# Nanobody variants against a glyoxalase family protein

Target, a glyoxalase family protein: MLDHLFLTVSDTDRSVRFYTEVLAPLGITVRHDYDGKEGPPGHPDLKGFGAQGRIFFWLREGTVAPAAVHVGFVARNQTMVNEAYASAMRAGASDNGAPGARLHYDPRYYAAGVFDPDGYSLEFVYKEWQHPQP

Starting nanobody, numbered sequentially along the chain: QWQLVESGGGLVQAGGSLRLSCTASGFSDSLERMGWYRQTAGNEREWVAFIYSDGSAIYADSVKGRFTISRDNAKNTVYLQMNSLKPEDTAVYYCATTAVTRGRANMYWGQGTPVTVSS

Structure prediction before any mutation:
Amino acid sequence: MLDHLFLTVSDTDRSVRFYTEVLAPLGITVRHDYDGKEGPPGHPDLKGFGAQGRIFFWLREGTVAPAAVHVGFVARNQTMVNEAYASAMRAGASDNGAPGARLHYDPRYYAAGVFDPDGYSLEFVYKEWQHPQP
Amino acid sequence: QWQLVESGGGLVQAGGSLRLSCTASGFSDSLERMGWYRQTAGNEREWVAFIYSDGSAIYADSVKGRFTISRDNAKNTVYLQMNSLKPEDTAVYYCATTAVTRGRANMYWGQGTPVTVSS
Repeated sequence: MLDHLFLTVSDTDRSVRFYTEVLAPLGITVRHDYDGKEGPPGHPDLKGFGAQGRIFFWLREGTVAPAAVHVGFVARNQTMVNEAYASAMRAGASDNGAPGARLHYDPRYYAAGVFDPDGYSLEFVYKEWQHPQP
Repeated sequence: QWQLVESGGGLVQAGGSLRLSCTASGFSDSLERMGWYRQTAGNEREWVAFIYSDGSAIYADSVKGRFTISRDNAKNTVYLQMNSLKPEDTAVYYCATTAVTRGRANMYWGQGTPVTVSS
């Protein structure tokens, strides 16, 4: 299990506004600011996002590398994929694949893709076989 | 001892409005967000709206455009204005807040306030 991820963004305030809107449909609604002065010398300031008692997606300011990273966020159903995509487009994301089945992977693979404000490739993904069914 | 004190619930006809409030006191840590979850019988609690320390707010899609969250910093109180209420908004509404201590995000809950929207 991944404990956390740092994503280096060019403007933390802009990216916090973007991810606040985009991650909310996925239930990722906890935010936390970490003051780097509370850490080891040279530790960056961080803007964190989380759910279920954990903060696991962190933004830090610096030189961006959009080609180096693809981030997929878990969605628990197709509706969450659709809502995350719609929220991202309203927040100014660039389109990278409208919501739909990804048949080249599996018929039960439903996803959407966008680029964030720095050009990082994001995916909102529902893999039906990974979730409890009613 | 910390407290979350909720008020404003009740019975209202469809199309009507209610205003919930929640006052936080006695917390030793910074509160990252304040807002509401709601729960219908036989279901898990679902988040409704939150306001963050920087004044930004988020809403569940089912209430967007009908509900507005706000805060009064002088009273340490947040409000949920619920307009155009529908029978499916019937639930127990729980004030909720999050404080982060030593890297752990802890949830705190109020007692809940029932809201019933009749058709």

All structures here are predicted, and each effect comes from comparing modelled interfaces, not from measurement.

## CDR2 position 52 and the end of CDR3

The first design makes the CDR2 change Y52T, and computed binding goes down sharply. In the starting nanobody, Tyr52 lies against the target's helix residue Thr20 and strand residues Thr29 and Arg31, and hydrogen-bonds to the Thr29 backbone. Threonine is probably too short to do either job, and the model cannot place the variant reliably.

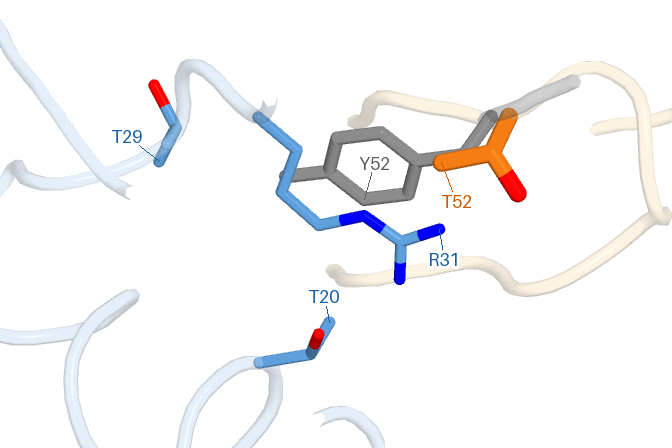
Y52T overlaid on the earlier pose, with the old side chain gray, the new one orange, and target Thr20, Thr29 and Arg31 blue. In every panel, a dashed line is a polar contact in that particular model; some don't hold up in repeat predictions, and the text doesn't count them.

With Y52R instead, predicted affinity is far lower than the start's. No trustworthy pose emerges. Arginine has the length but lacks the ring, and its charge may clash with target Arg31.

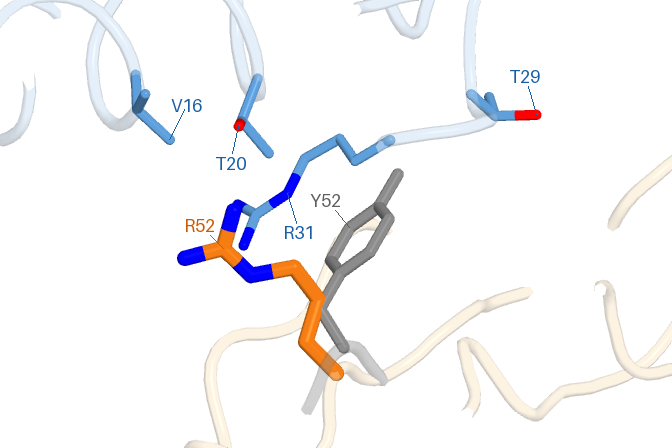
Y52R on the earlier pose, with target Val16, Thr20, Thr29 and Arg31.

M107E, in CDR3, is predicted to be beneficial, and this design becomes the current lead. Neither methionine nor glutamate touches the target consistently, so the contacts do not explain the gain.

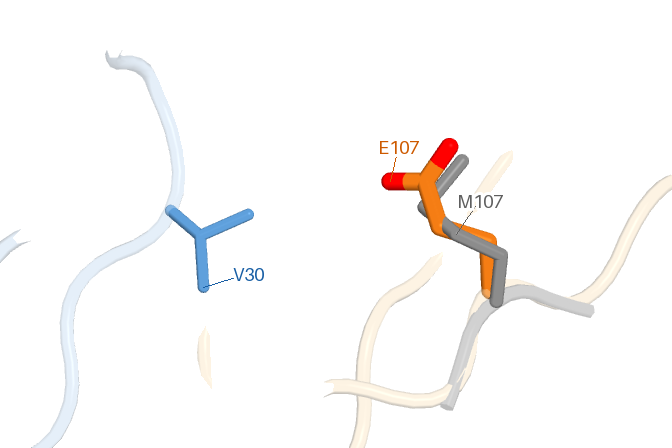
M107E with target Val30.

Y52T, now on the Glu107 background, is expected to give a much weaker binder. The pose is again uncertain, so Glu107 apparently cannot make up for the tyrosine's packing and hydrogen bond.

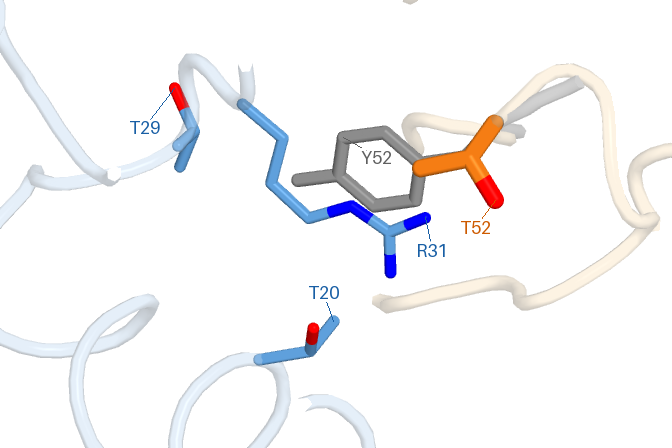
Y52T on the earlier pose, with target Thr20, Thr29 and Arg31.

## The loops along the target's Thr29 to His32 strand

Pairing R33A in CDR1 with G103Y in CDR3 makes predicted affinity far lower. Binder Arg33 hydrogen-bonds to the side chain and backbone of target Thr29 and rests against Thr29 and Val30; alanine keeps none of this. Binder Gly103 grazes target Gly53 and Ile55, while Tyr103 only grazes target His32.

Nearby, binder Glu32 leaves target His32 for a salt bridge with Arg31, and binder Thr98 loses target Val30. New contacts from the binder's Thr101 backbone to target His32, and from binder Arg102 to target Glu38, do not compensate. This design alone cannot divide the loss between its two changes.

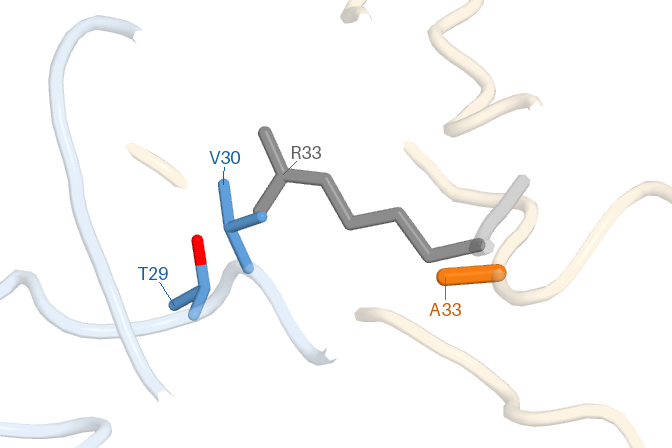
R33A with target Thr29 and Val30.

S56G, in CDR2, is predicted to be neutral and is not kept. Glycine gives up the serine's hydrogen bond to target Arg31, which suggests that this bond adds little.

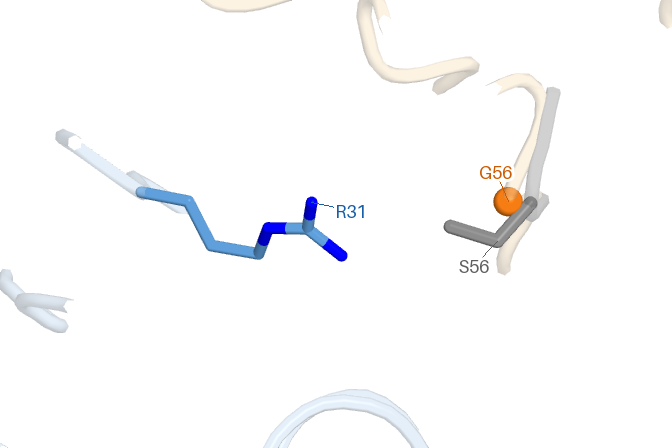
S56G with target Arg31.

R33A on its own is predicted to be deleterious. The contacts with target Thr29 and Val30 vanish, and binder Glu32 again switches from target His32 to Arg31. A methyl group cannot replace arginine's reach and hydrogen-bond donors. The loss is smaller than in the paired design, suggesting that G103Y adds a cost there.

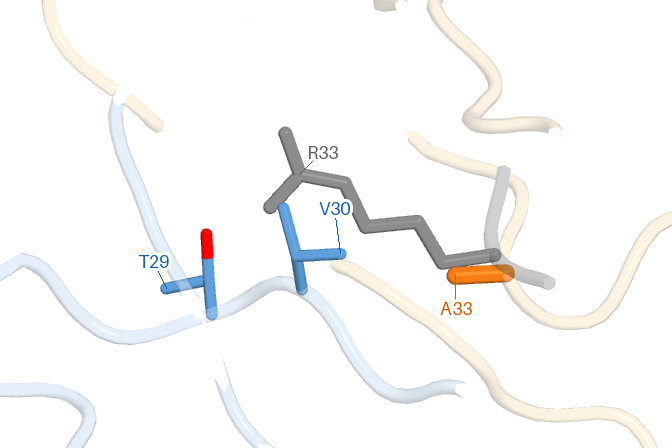
R33A beside target Thr29 and Val30.

With A57H in CDR2, computed binding stays about level, and the current lead stands. Both side chains only brush Glu21 on the target helix, so the larger ring seems to find nothing to hold.

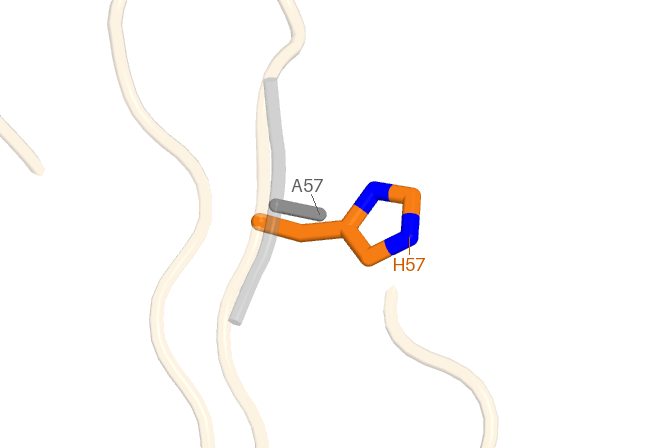
A57H, with no target residue near enough to draw.

Y52D sends computed binding far down. The model finds no dependable pose. Although target Arg31 is nearby, a short acid appears to be no substitute for a ring that bridges helix and strand.

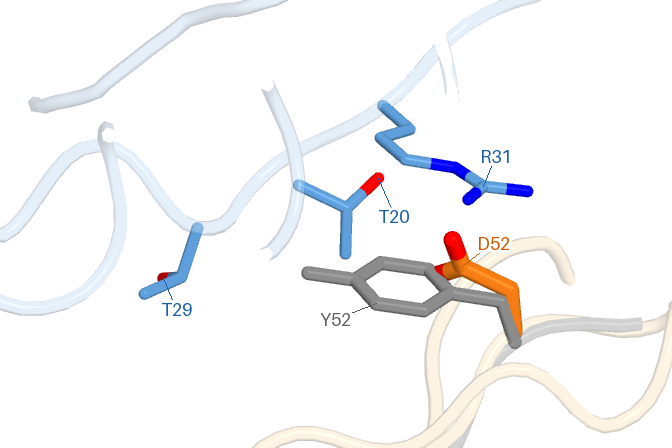
Y52D on the earlier pose, with target Thr20, Thr29 and Arg31.

The design combining Y52L with R104A in CDR3 is expected to be a much weaker binder. Its placement is uncertain. Leucine is hydrophobic but cannot hydrogen-bond to the target's Thr29 backbone as tyrosine does, whereas binder Arg104 only skims target Gly53 to begin with. Y52L is thus the likelier cause, though neither change is isolated.

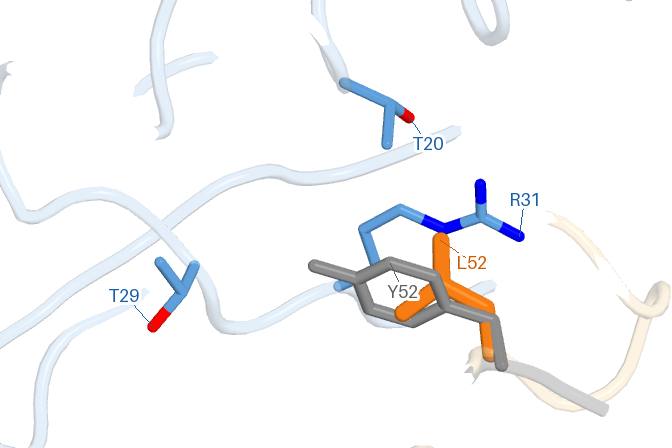
Y52L on the earlier pose, with target Thr20, Thr29 and Arg31.

D54Q, in CDR2, is predicted to be strongly deleterious. Binder Asp54 forms a salt bridge with target Arg31. Glutamine is polar but longer and uncharged, and the complex no longer models convincingly, plausibly because that charge pair is gone.

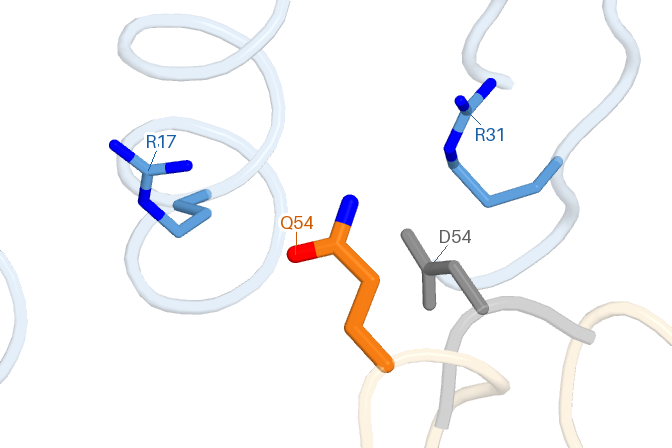
D54Q with target Arg17 and Arg31.

With S53K, predicted affinity is higher, and the current lead now carries it along with M107E. The position lies between binder Tyr52 and Asp54, but neither serine nor lysine makes a lasting target contact, leaving the gain unexplained.

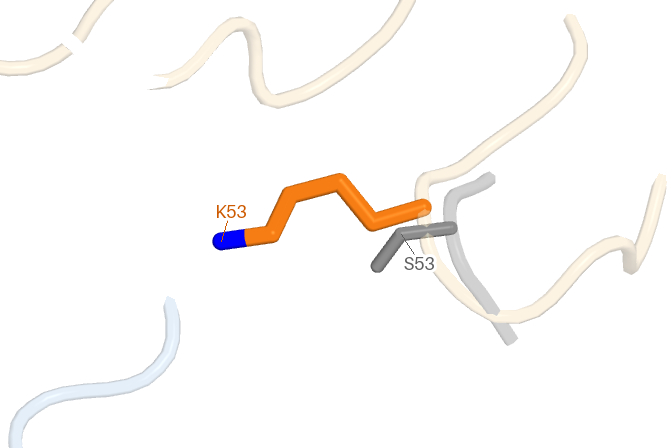
S53K, with no target residue near enough to draw.

When R33A is made in this new lead, computed binding goes down steeply. Alanine again lets go of target Thr29 and Val30. Binder Glu32 also loses target His32, and framework Trp47 loses target Thr29, while binder Ala105 picks up target Val30. Arg33 may therefore help keep its neighbours seated as well as gripping the strand itself.

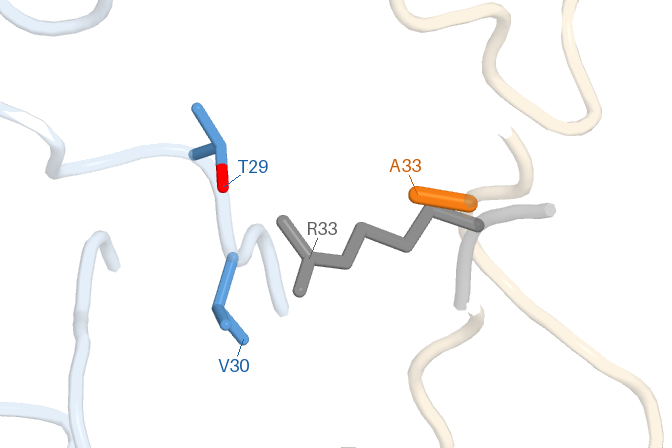
R33A next to target Thr29 and Val30.

D54L makes predicted affinity much lower. Leucine is branched like aspartate but cannot form the salt bridge with target Arg31, and no reliable pose results. Since polar and nonpolar replacements both fare badly, the negative charge is probably what matters.

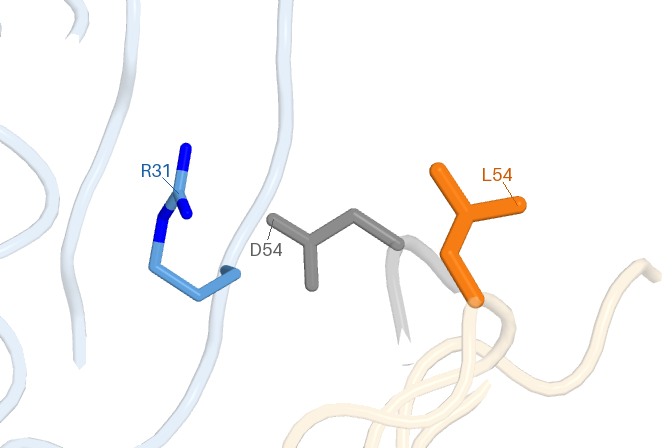
D54L with target Arg31.

## CDR3 at target Gly53, and positions in CDR1 and CDR2

Y52T together with A105R is predicted to be strongly deleterious. In the current lead, binder Ala105 sits against the target's loop residue Gly53, and their backbones share a hydrogen bond. The variant has no settled pose. Y52T alone is already very costly in earlier designs, so little can be concluded about Arg105.

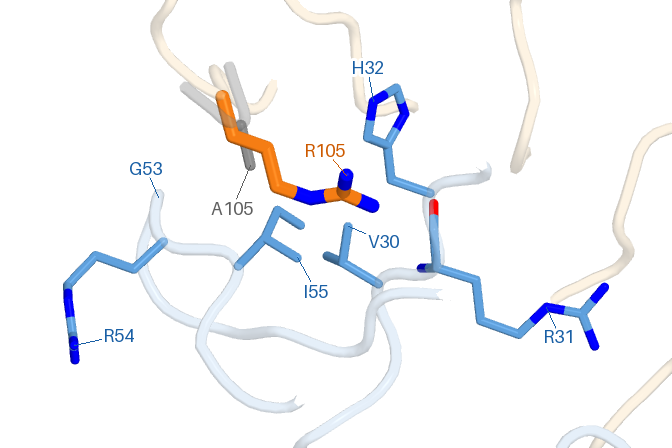
A105R on the earlier pose, with target residues including Val30, Gly53 and Ile55.

For Y52E with S56W, computed binding goes far down. The design removes the tyrosine's hold on target Thr29 and puts a bulky ring where binder Ser56, in the current lead, makes only glancing contact with target Arg31. The model cannot dock it with confidence. Losing Tyr52 could account for this, but the tryptophan's share is unknown.

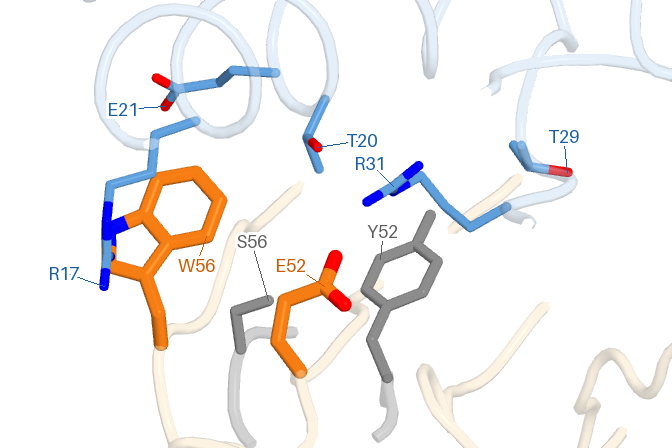
Y52E and S56W with target Arg17, Thr20, Glu21, Thr29 and Arg31.

The design with S28T in CDR1 and A57T in CDR2 is expected to be a stronger binder, and it becomes the current lead. Position 28 has no regular target contact before or after, and position 57 still just brushes target Glu21. The contacts offer no explanation, and neither change can be credited separately.

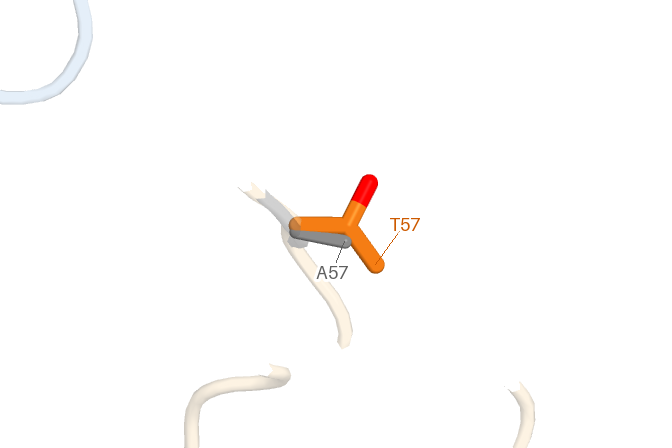
A57T, with no target residue near enough to draw.

With A105N, predicted affinity is lower, and the change is dropped. Asparagine still lies against target Gly53, but a side-chain hydrogen bond replaces the one between the backbones, and packing against target Ile55 is lost. Binder Ile58 gains contact with target Ala24 without offsetting this. The small alanine probably lets the two backbones approach more closely.

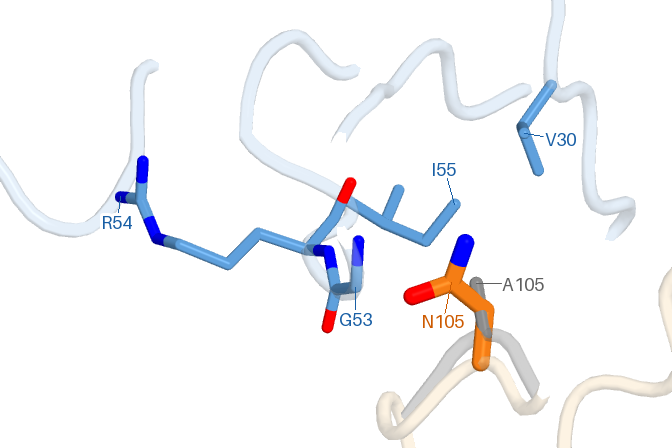
A105N with target Val30, Gly53, Arg54 and Ile55.

## The whole interface

The best design overall carries S28T, S53K, A57T and M107E. Its predicted affinity is far higher than the start's, and its interface is modelled with confidence.

Final sequence: QWQLVESGGGLVQAGGSLRLSCTASGFTDSLERMGWYRQTAGNEREWVAFIYKDGSTIYADSVKGRFTISRDNAKNTVYLQMNSLKPEDTAVYYCATTAVTRGRANEYWGQGTPVTVSS

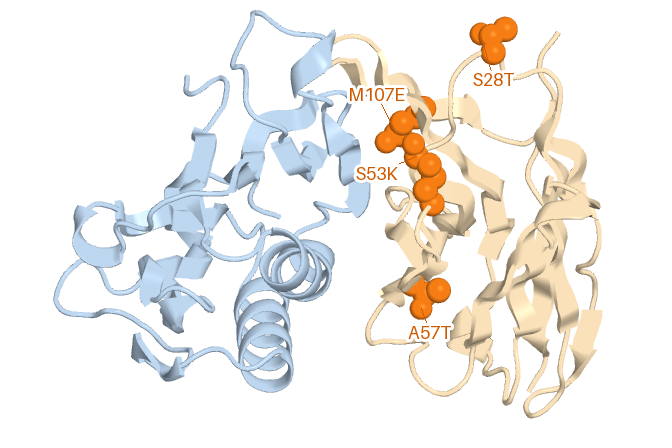
The final complex, with the target pale blue, the binder pale orange and side chains that differ from the start as orange spheres.

The predictions favor a binder that grips the target strand from Thr29 to His32. They call for tyrosine at binder position 52, to pack against target Thr29 and Arg31 and hydrogen-bond to the Thr29 backbone. They also favor arginine at 33, to bond to target Thr29 and cover Val30, and aspartate at 54, to pair with target Arg31. At 105, a small alanine suits the close approach to target Gly53 and Ile55.

Binder Glu32 and Val100 at target His32, Thr98 at target Val30, and Trp47 and Ile58 around target Thr29 support this core in the model, though none is varied here. Binder Asp61 and Lys64 remain near like charges, target Glu83 and Arg90 respectively, at an untested cost.

The changes to avoid are those that remove the ring and hydroxyl at 52, truncate Arg33 or neutralize Asp54, along with asparagine at 105. Glycine at 56 and histidine at 57 are tolerated. The predicted gains all come from positions with little or no target contact, with the core left intact.